# Tuning an antibody against a PTS EIIB domain

The surface this antibody Fv covers is a stretch of strands, with neighbouring loops and helices, on a PTS EIIB type-1 domain-containing protein. It mixes acidic, basic and nonpolar side chains.

Target: MSQAQQIVDALGGFDNIVEIEPCITRLRCELEDASVVDEAALKSAGAHGVLVMGDTVQVIVGPNADNISEDIEDLR

Starting antibody: VH: QVQLVQSGAEVKKPGASVKVSCKASGYTFTDGGMNWVRQAPGQGLEWIGWINPAYGNTKYNEKFKGRVTMTRDTSISTAYMELSRLRSDDTAVYYCATGGKRSFRKLLYWGQGTLVTVSS VL: DIQMTQSPSSLSASVGDRVTITCKASQNIDDDLAWFQQKPGKAPKALIYSATTLQSGVPSRFSGSGSGTDFTLTISSLQPEDFATYYCQQDFVTPPTFGQGTKLEIK

Predicted structure:
Amino acid sequence: MSQAQQIVDALGGFDNIVEIEPCITRLRCELEDASVVDEAALKSAGAHGVLVMGDTVQVIVGPNADNISEDIEDLR
Amino acid sequence: QVQLVQSGAEVKKPGASVKVSCKASGYTFTDGGMNWVRQAPGQGLEWIGWINPAYGNTKYNEKFKGRVTMTRDTSISTAYMELSRLRSDDTAVYYCATGGKRSFRKLLYWGQGTLVTVSS
Amino acid sequence: DIQMTQSPSSLSASVGDRVTITCKASQNIDDDLAWFQQKPGKAPKALIYSATTLQSGVPSRFSGSGSGTDFTLTISSLQPEDFATYYCQQDFVTPPTFGQGTKLEIK
């Protein structure tokens, strides 16, 4: 399972994802329901940190954020 | 060039609903989020919500939840915002705005605005 | 919600002056801050996004600085067409929120 697919699954799948926007080292994720986010799965997928603020979830992935975001869009 | 063209001004009575349209051109409509923002006369800017045109997912400002519905028709690159149970303090100019490709929250391109007046 | 507070609420300045407008966020928003210009009867116009990046077509006399909670918009040499109200806005979390605005009047 690719890193991109692992991140999507940990965010609750594409049905739960409104949008993902890369920002340097972060993925800014807008979700329908952030309560389903699996932070442990995100860290296992390579996240250095996860910040949940309402339904906005910041996933710190390091300098490859743009590439990861593109990989996620390619899975759709 | 990115262009957002909105429907014309509306006059409504309290308790009615209004549906404002926003036709996009100059970019791939499904690539970026469509935001709606309002401005009451002499007041600042207030974000109402956004829609992902590709999938139809929405997020609304809690202030408007239960009264706002955002939809779109991808075949004509048009987004809609409907506000129900109108009150006099809903009188405002309503804007659509987009960041274009992969910029869901950025408000880089704005429609011309639609004045909605709610009066008895 | 993140509160955005602008200072000053209004100011008057002469053509050629250097003008600064500040914006303070109630919590850290990294550099996810935009600046808008709005003239009477017109839609807002994006000037700066990501705190420091100038939007295409915006004159180089406009610049942005800051990160975290404290941000500044600078107009290095004020022109007559810069009469407007200026807003900051955070896009770090939902809901995105705006400052109350700064009205700039040209003497």

All structures and outcomes here are computed rather than measured, so real binding may differ. H: and L: mark the antibody's heavy and light chains, each numbered sequentially, and unprefixed residues belong to the target. Each variant is built on the running best and compared with it.

## 1. H:R102G and H:S103P

These mutations replace an arginine and a serine in CDR-H3, whose contacts are unknown because the starting design has no reliable pose. The variant comes out behind in the prediction. Its placement is also uncertain, so contacts offer no explanation.

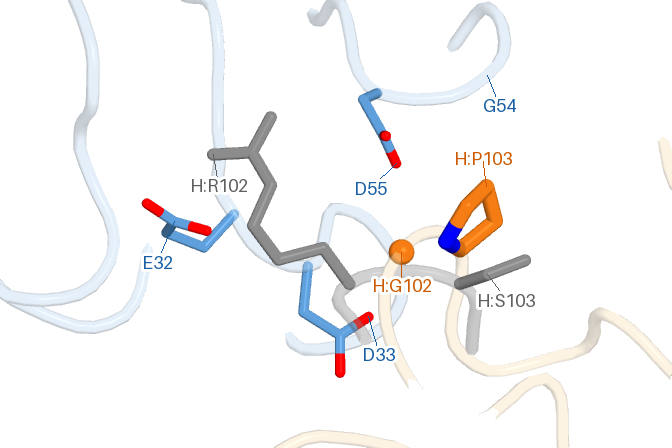
H:R102G and H:S103P near Glu32, Asp33 and Asp55, with the old binder laid onto the new pose (old side chains gray, new ones orange, target residues blue). Here and below, any dashes link polar atoms that lie close in one sampled model; only those that persist from model to model count as bonds in the text.

## 2. H:N52D, L:D91F and L:T94V

CDR-H2 gains an acid while CDR-L3 trades polar residues for nonpolar ones, again with no known contacts to start from. The combination is predicted to be damaging, and no dependable pose emerges.

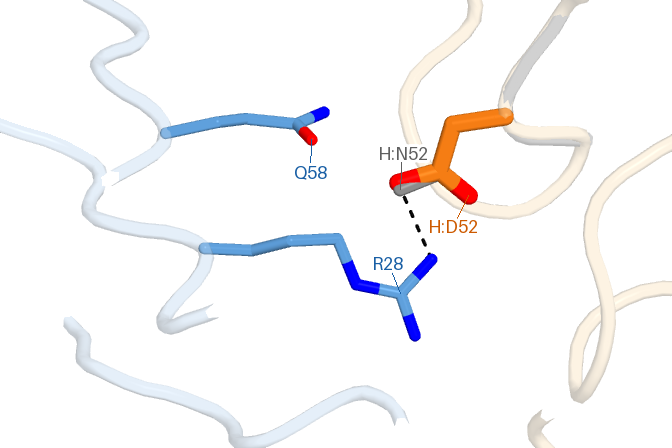
H:N52D with Arg28 and Gln58, the old binder laid onto the new pose.

## 3. H:Y55R, L:D30E and L:D91R

Two arginines enter and a CDR-L1 acid is lengthened, all at positions with no established partners. This variant also comes out behind in the prediction, with no trustworthy pose to show why.

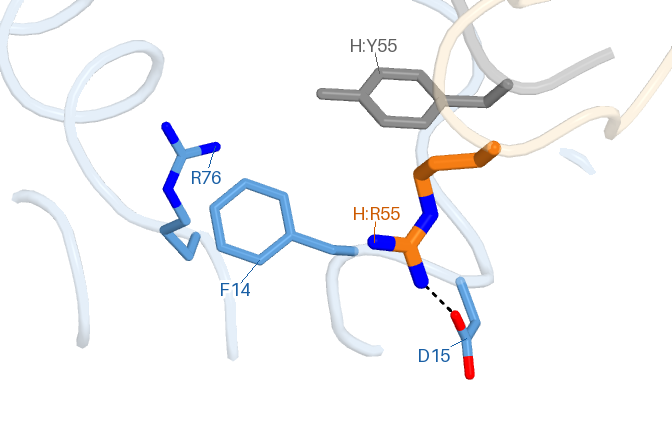
H:Y55R with Phe14, Asp15 and Arg76.

## 4. H:T58L and H:R105F

H:Thr58 in CDR-H2 and H:Arg105 in CDR-H3, neither reliably placed, become hydrophobic. The pair comes out far ahead in the prediction and becomes the running best.

A defined interface appears. H:Phe105 packs against Glu19, Glu21, Arg28 and Glu30, and its backbone hydrogen-bonds to Glu21. Charged side chains have nonpolar stems, which may form a bed for the ring. H:Leu58 makes no lasting contact, though this variant cannot separate the two mutations' contributions.

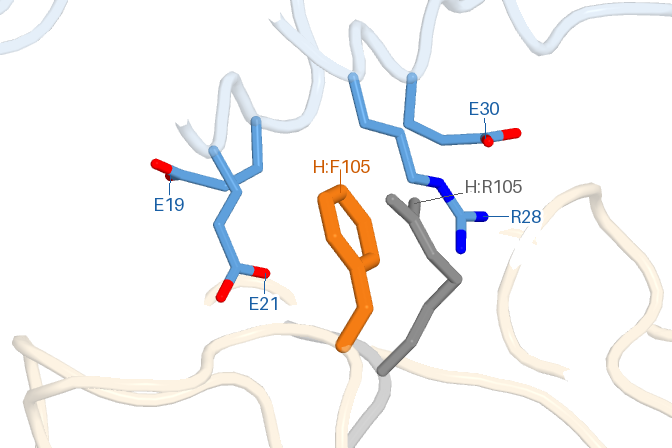
H:R105F with Glu19, Glu21, Arg28 and Glu30.

## 5. H:F105R and H:K106R

The ring lying on those strand residues reverts to arginine, and H:Lys106, which only grazes Glu21, becomes arginine too. The prediction puts this variant far behind.

H:Arg105 forms a salt bridge with Glu21 but sits close to the like-charged Arg28, while H:Arg106 finds no steady partner. The bridge probably cannot make up for the lost packing and added repulsion.

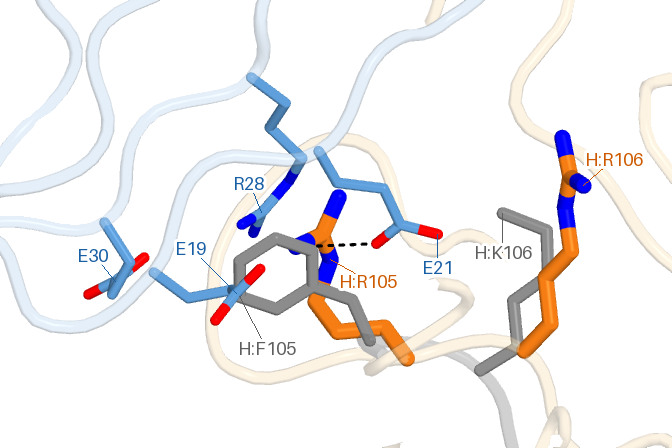
H:F105R and H:K106R with Glu19, Glu21, Arg28 and Glu30.

## 6. L:F92W

L:Phe92 in CDR-L3 rests on Arg26, Leu51, Met53 and Gln58, with a backbone hydrogen bond to Gln58. Enlarging it is predicted to be damaging. Tryptophan keeps the same contacts, so they do not explain the setback.

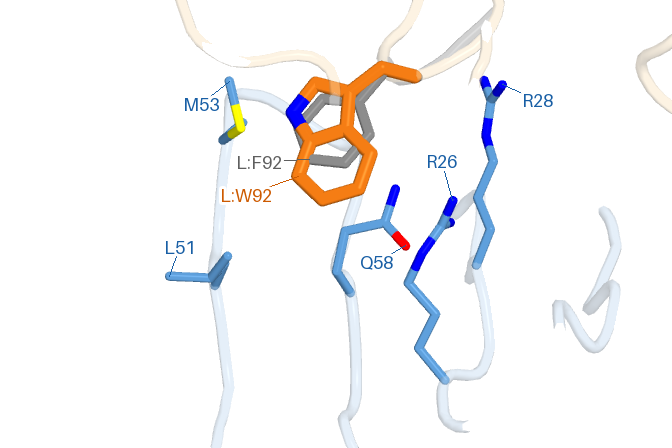
L:F92W with Arg26, Leu51, Met53 and Gln58.

## 7. H:Y55W

H:Tyr55 in CDR-H2 leans against Arg76, the target's last residue. Tryptophan is predicted to be tolerated, and the running best stays unchanged. Either ring packs on the arginine, although the backbone hydrogen bond from H:Phe104 to Glu21 disappears here.

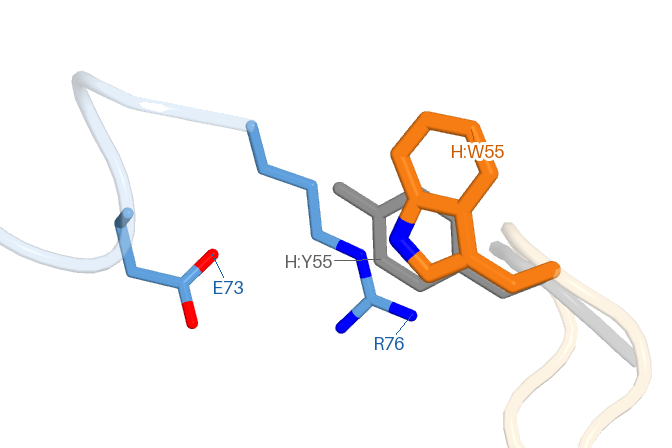
H:Y55W with Glu73 and Arg76.

## 8. H:Y55F, H:N57S and H:F104L

H:Tyr55 contacts Arg76, H:Asn57 touches Val18 and hydrogen-bonds to Glu32, and H:Phe104 lies on Glu19. With all three made smaller, the variant comes out behind in the prediction.

H:Phe55 leaves Arg76, H:Ser57 bonds to Glu19 instead, and H:Leu104 keeps its predecessor's contacts. Hydrogen bonds from H:Asn52 to the Val18 backbone and from the H:Phe105 backbone to Glu21 also vanish. The heavy chain seems to sit less well, but no single mutation can be blamed.

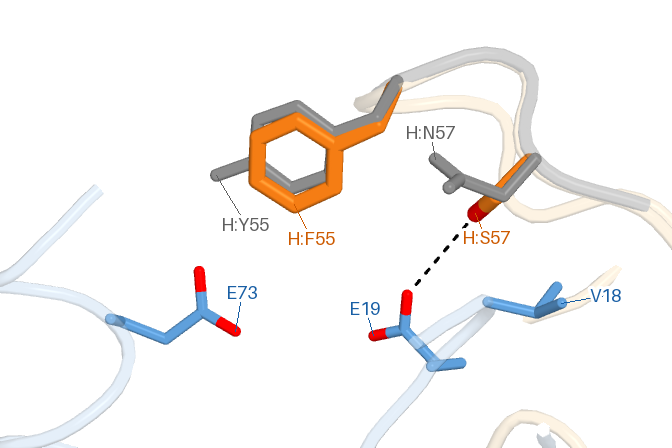
H:N57S and H:Y55F with Val18, Glu19 and Glu73, the old binder laid onto the new pose.

## 9. H:W50I, H:Y55W and L:F92W

H:Trp50 in CDR-H2, which packs on Glu30, shrinks, while the rings against Arg76 and the Leu51/Met53 patch grow. The combination is predicted to be advantageous, and all three mutations are carried forward.

H:Ile50 only brushes Val18, and the new tryptophans retain the old contacts. H:Asn57 exchanges its Glu32 hydrogen bond for bonds to Arg76 and the Asp15 backbone. Since neither tryptophan helps alone, removing bulk at H:50 may let the interface settle differently, but H:W50I is never tested by itself.

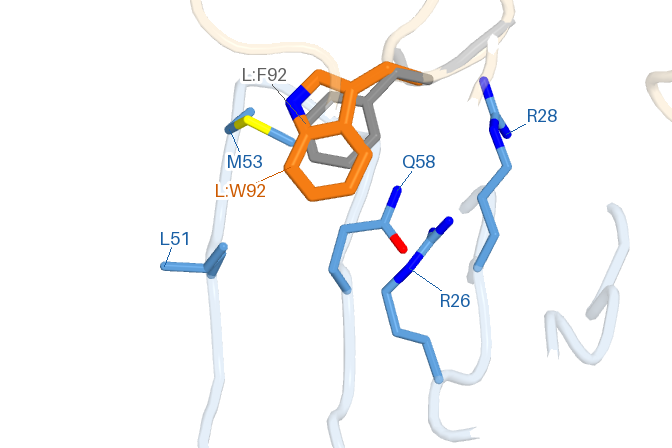
L:F92W with Arg26, Leu51, Met53 and Gln58.

## 10. H:A54K

H:Ala54 in CDR-H2 has no regular contact with the target. With lysine there, the variant comes out level in the prediction and is not kept. The lysine also finds no partner, which probably leaves its charge with little to contribute.

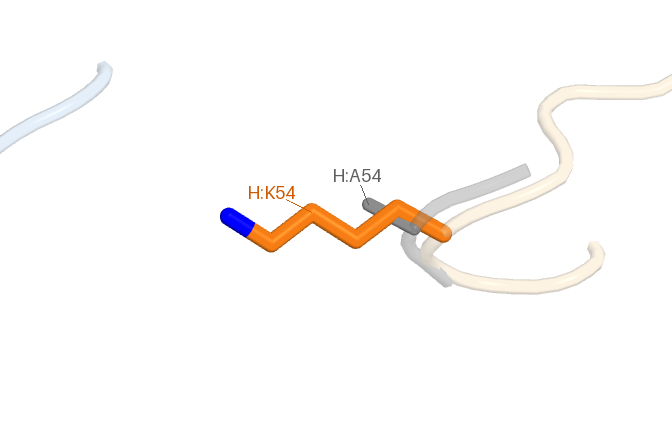
H:A54K, with no target residue close enough to draw.

## 11. H:N57R

H:Asn57 packs on Ile17 and Val18 and hydrogen-bonds to Arg76 and the backbones of Asp15 and Ile17. Arginine comes out ahead in the prediction and joins the running best.

It gives up those hydrogen bonds and lies across Asp15, Val18 and Glu32, while H:Phe104 regains its backbone bond to Glu21. A long, positive side chain plausibly suits this acidic edge, even without a defined salt bridge.

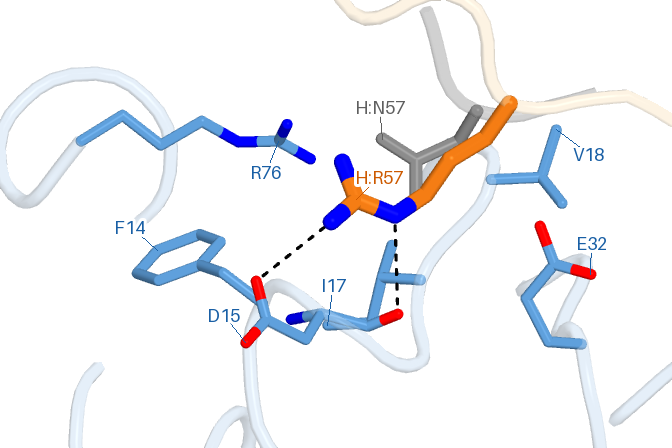
H:N57R with Asp15, Ile17, Val18, Glu32 and Arg76.

## 12. H:F105Y

A hydroxyl is added to the ring that sits among Glu19, Glu21, Arg28 and Glu30. This small change is predicted to be severely damaging.

Tyrosine hydrogen-bonds to Glu30 but no longer packs on Glu19 or Glu21, and H:Arg102 loses its salt bridge to Asp66. Accommodating the hydroxyl may pull the ring out of place and disturb the loop.

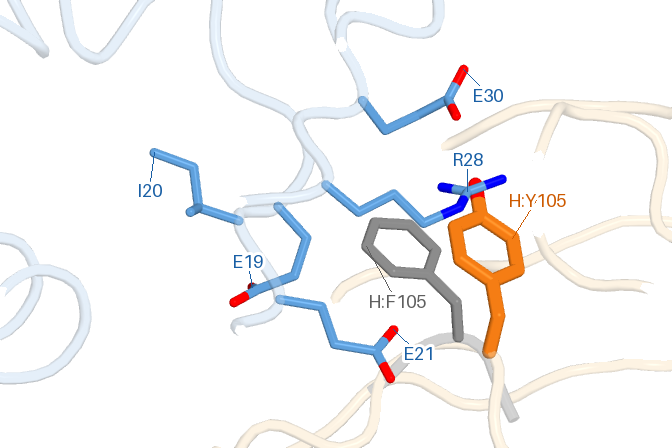
H:F105Y with Glu19, Glu21, Arg28 and Glu30.

## 13. L:T94W

L:Thr94 in CDR-L3 hydrogen-bonds to Arg28 and Glu30, packs on Glu30 and bonds to Thr56 through its backbone. Tryptophan comes out far behind in the prediction.

The packing and backbone bond survive, but the hydrogen bonds to Arg28 and Glu30 do not. Threonine's small hydroxyl, able to both donate and accept, probably serves this oppositely charged pair better than a bulky ring.

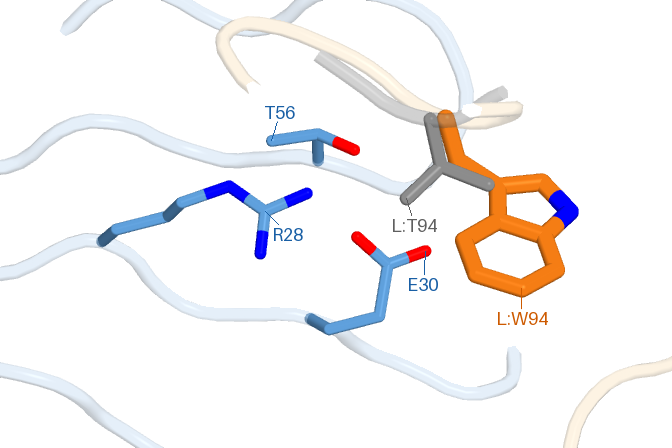
L:T94W with Arg28, Glu30 and Thr56.

## 14. L:D30Y

L:Asp30 in CDR-L1 lies against Arg26 and forms a salt bridge with it. Swapping in tyrosine is predicted to be damaging. The ring makes only glancing contact with Leu51, likely a poor trade for the charge pair.

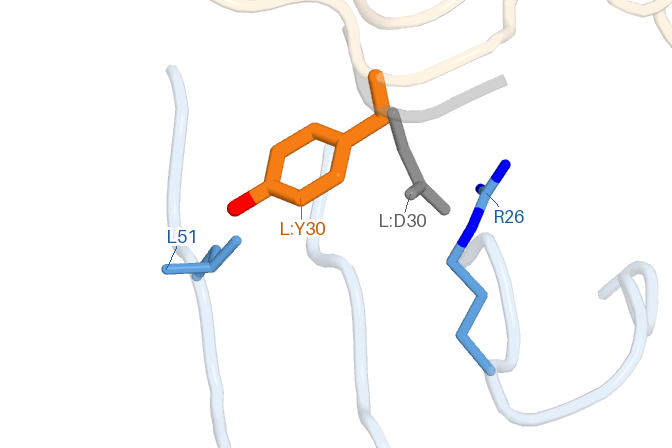
L:D30Y with Arg26 and Leu51.

## 15. H:L58Y

H:Leu58 now just skims Val18 and Glu32. The tyrosine variant comes out behind in the prediction. Its ring makes the same faint contacts, and hydrogen bonds elsewhere are both gained and lost, leaving the cause unclear.

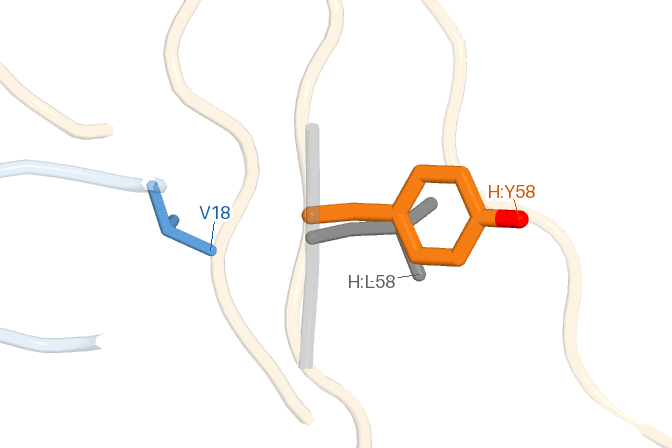
H:L58Y with Val18.

## 16. H:F105K

The ring on Glu19, Glu21, Arg28 and Glu30 gives way to a flexible, positive side chain. The prediction finds this highly damaging.

Lysine forms a salt bridge with Glu30 but loses the packing and the backbone bond to Glu21. H:Arg102 also loses its bridges to Asp66 and Glu70, and new bridges elsewhere do not rescue the variant. As with arginine and tyrosine, a polar contact seems unable to replace phenylalanine's fit.

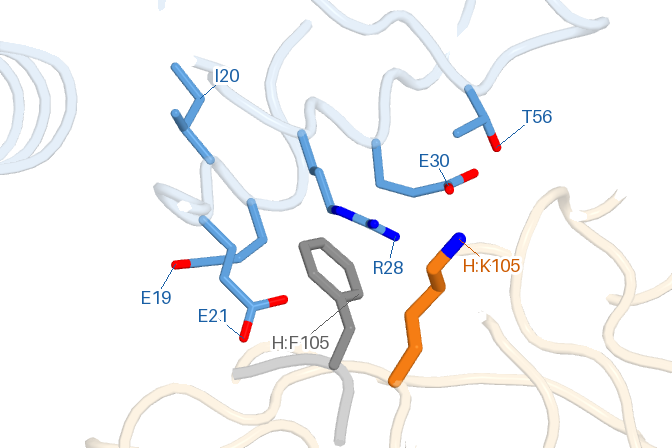
H:F105K with Glu19, Glu21, Arg28 and Glu30.

## What this target wants from a binder

The overall best is variant 11, carrying H:W50I, H:Y55W, H:N57R, H:T58L, H:R105F and L:F92W. It comes out far ahead of the start in the prediction, with a confidently modelled interface.

Final antibody: VH: QVQLVQSGAEVKKPGASVKVSCKASGYTFTDGGMNWVRQAPGQGLEWIGIINPAWGRLKYNEKFKGRVTMTRDTSISTAYMELSRLRSDDTAVYYCATGGKRSFFKLLYWGQGTLVTVSS VL: DIQMTQSPSSLSASVGDRVTITCKASQNIDDDLAWFQQKPGKAPKALIYSATTLQSGVPSRFSGSGSGTDFTLTISSLQPEDFATYYCQQDWVTPPTFGQGTKLEIK

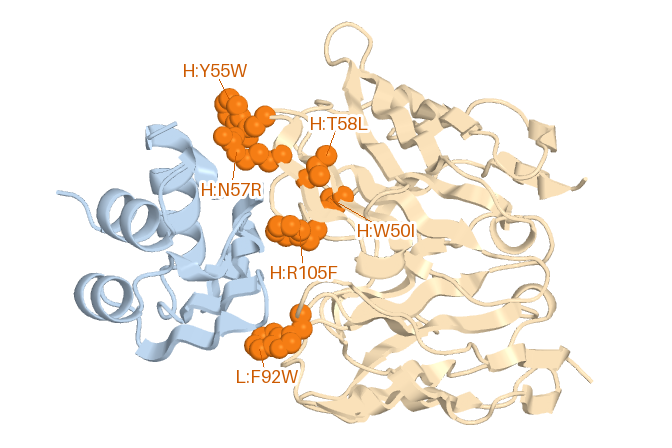
The final complex, with the target pale blue, the binder pale orange and side chains that differ from the start as orange spheres.

Above all, the predictions favor phenylalanine at H:105, packed among Glu19, Glu21, Arg28 and Glu30. They also favor a small hydrogen-bonding residue at L:94 for Arg28 and Glu30, an acid at L:30 for Arg26, and arginine at H:57 near Asp15 and Glu32.

Other modelled contacts are less directly tested. L:Asp31 and L:Asp32 also pair with Arg26, while H:Lys59 reaches Asp55, H:Arg102 reaches Asp66 and Glu70, and H:Lys106 reaches Glu21. Aromatic rings at H:55 and L:92 cover Arg76 and the Leu51/Met53 patch, with tryptophans favored only in combination with H:Ile50.

The predictions argue against a hydroxyl or positive charge at H:105, and against large rings at L:94, L:30 or H:58. Even on this heavily charged surface, they favor keeping the central ring's packing over trading it for a salt bridge.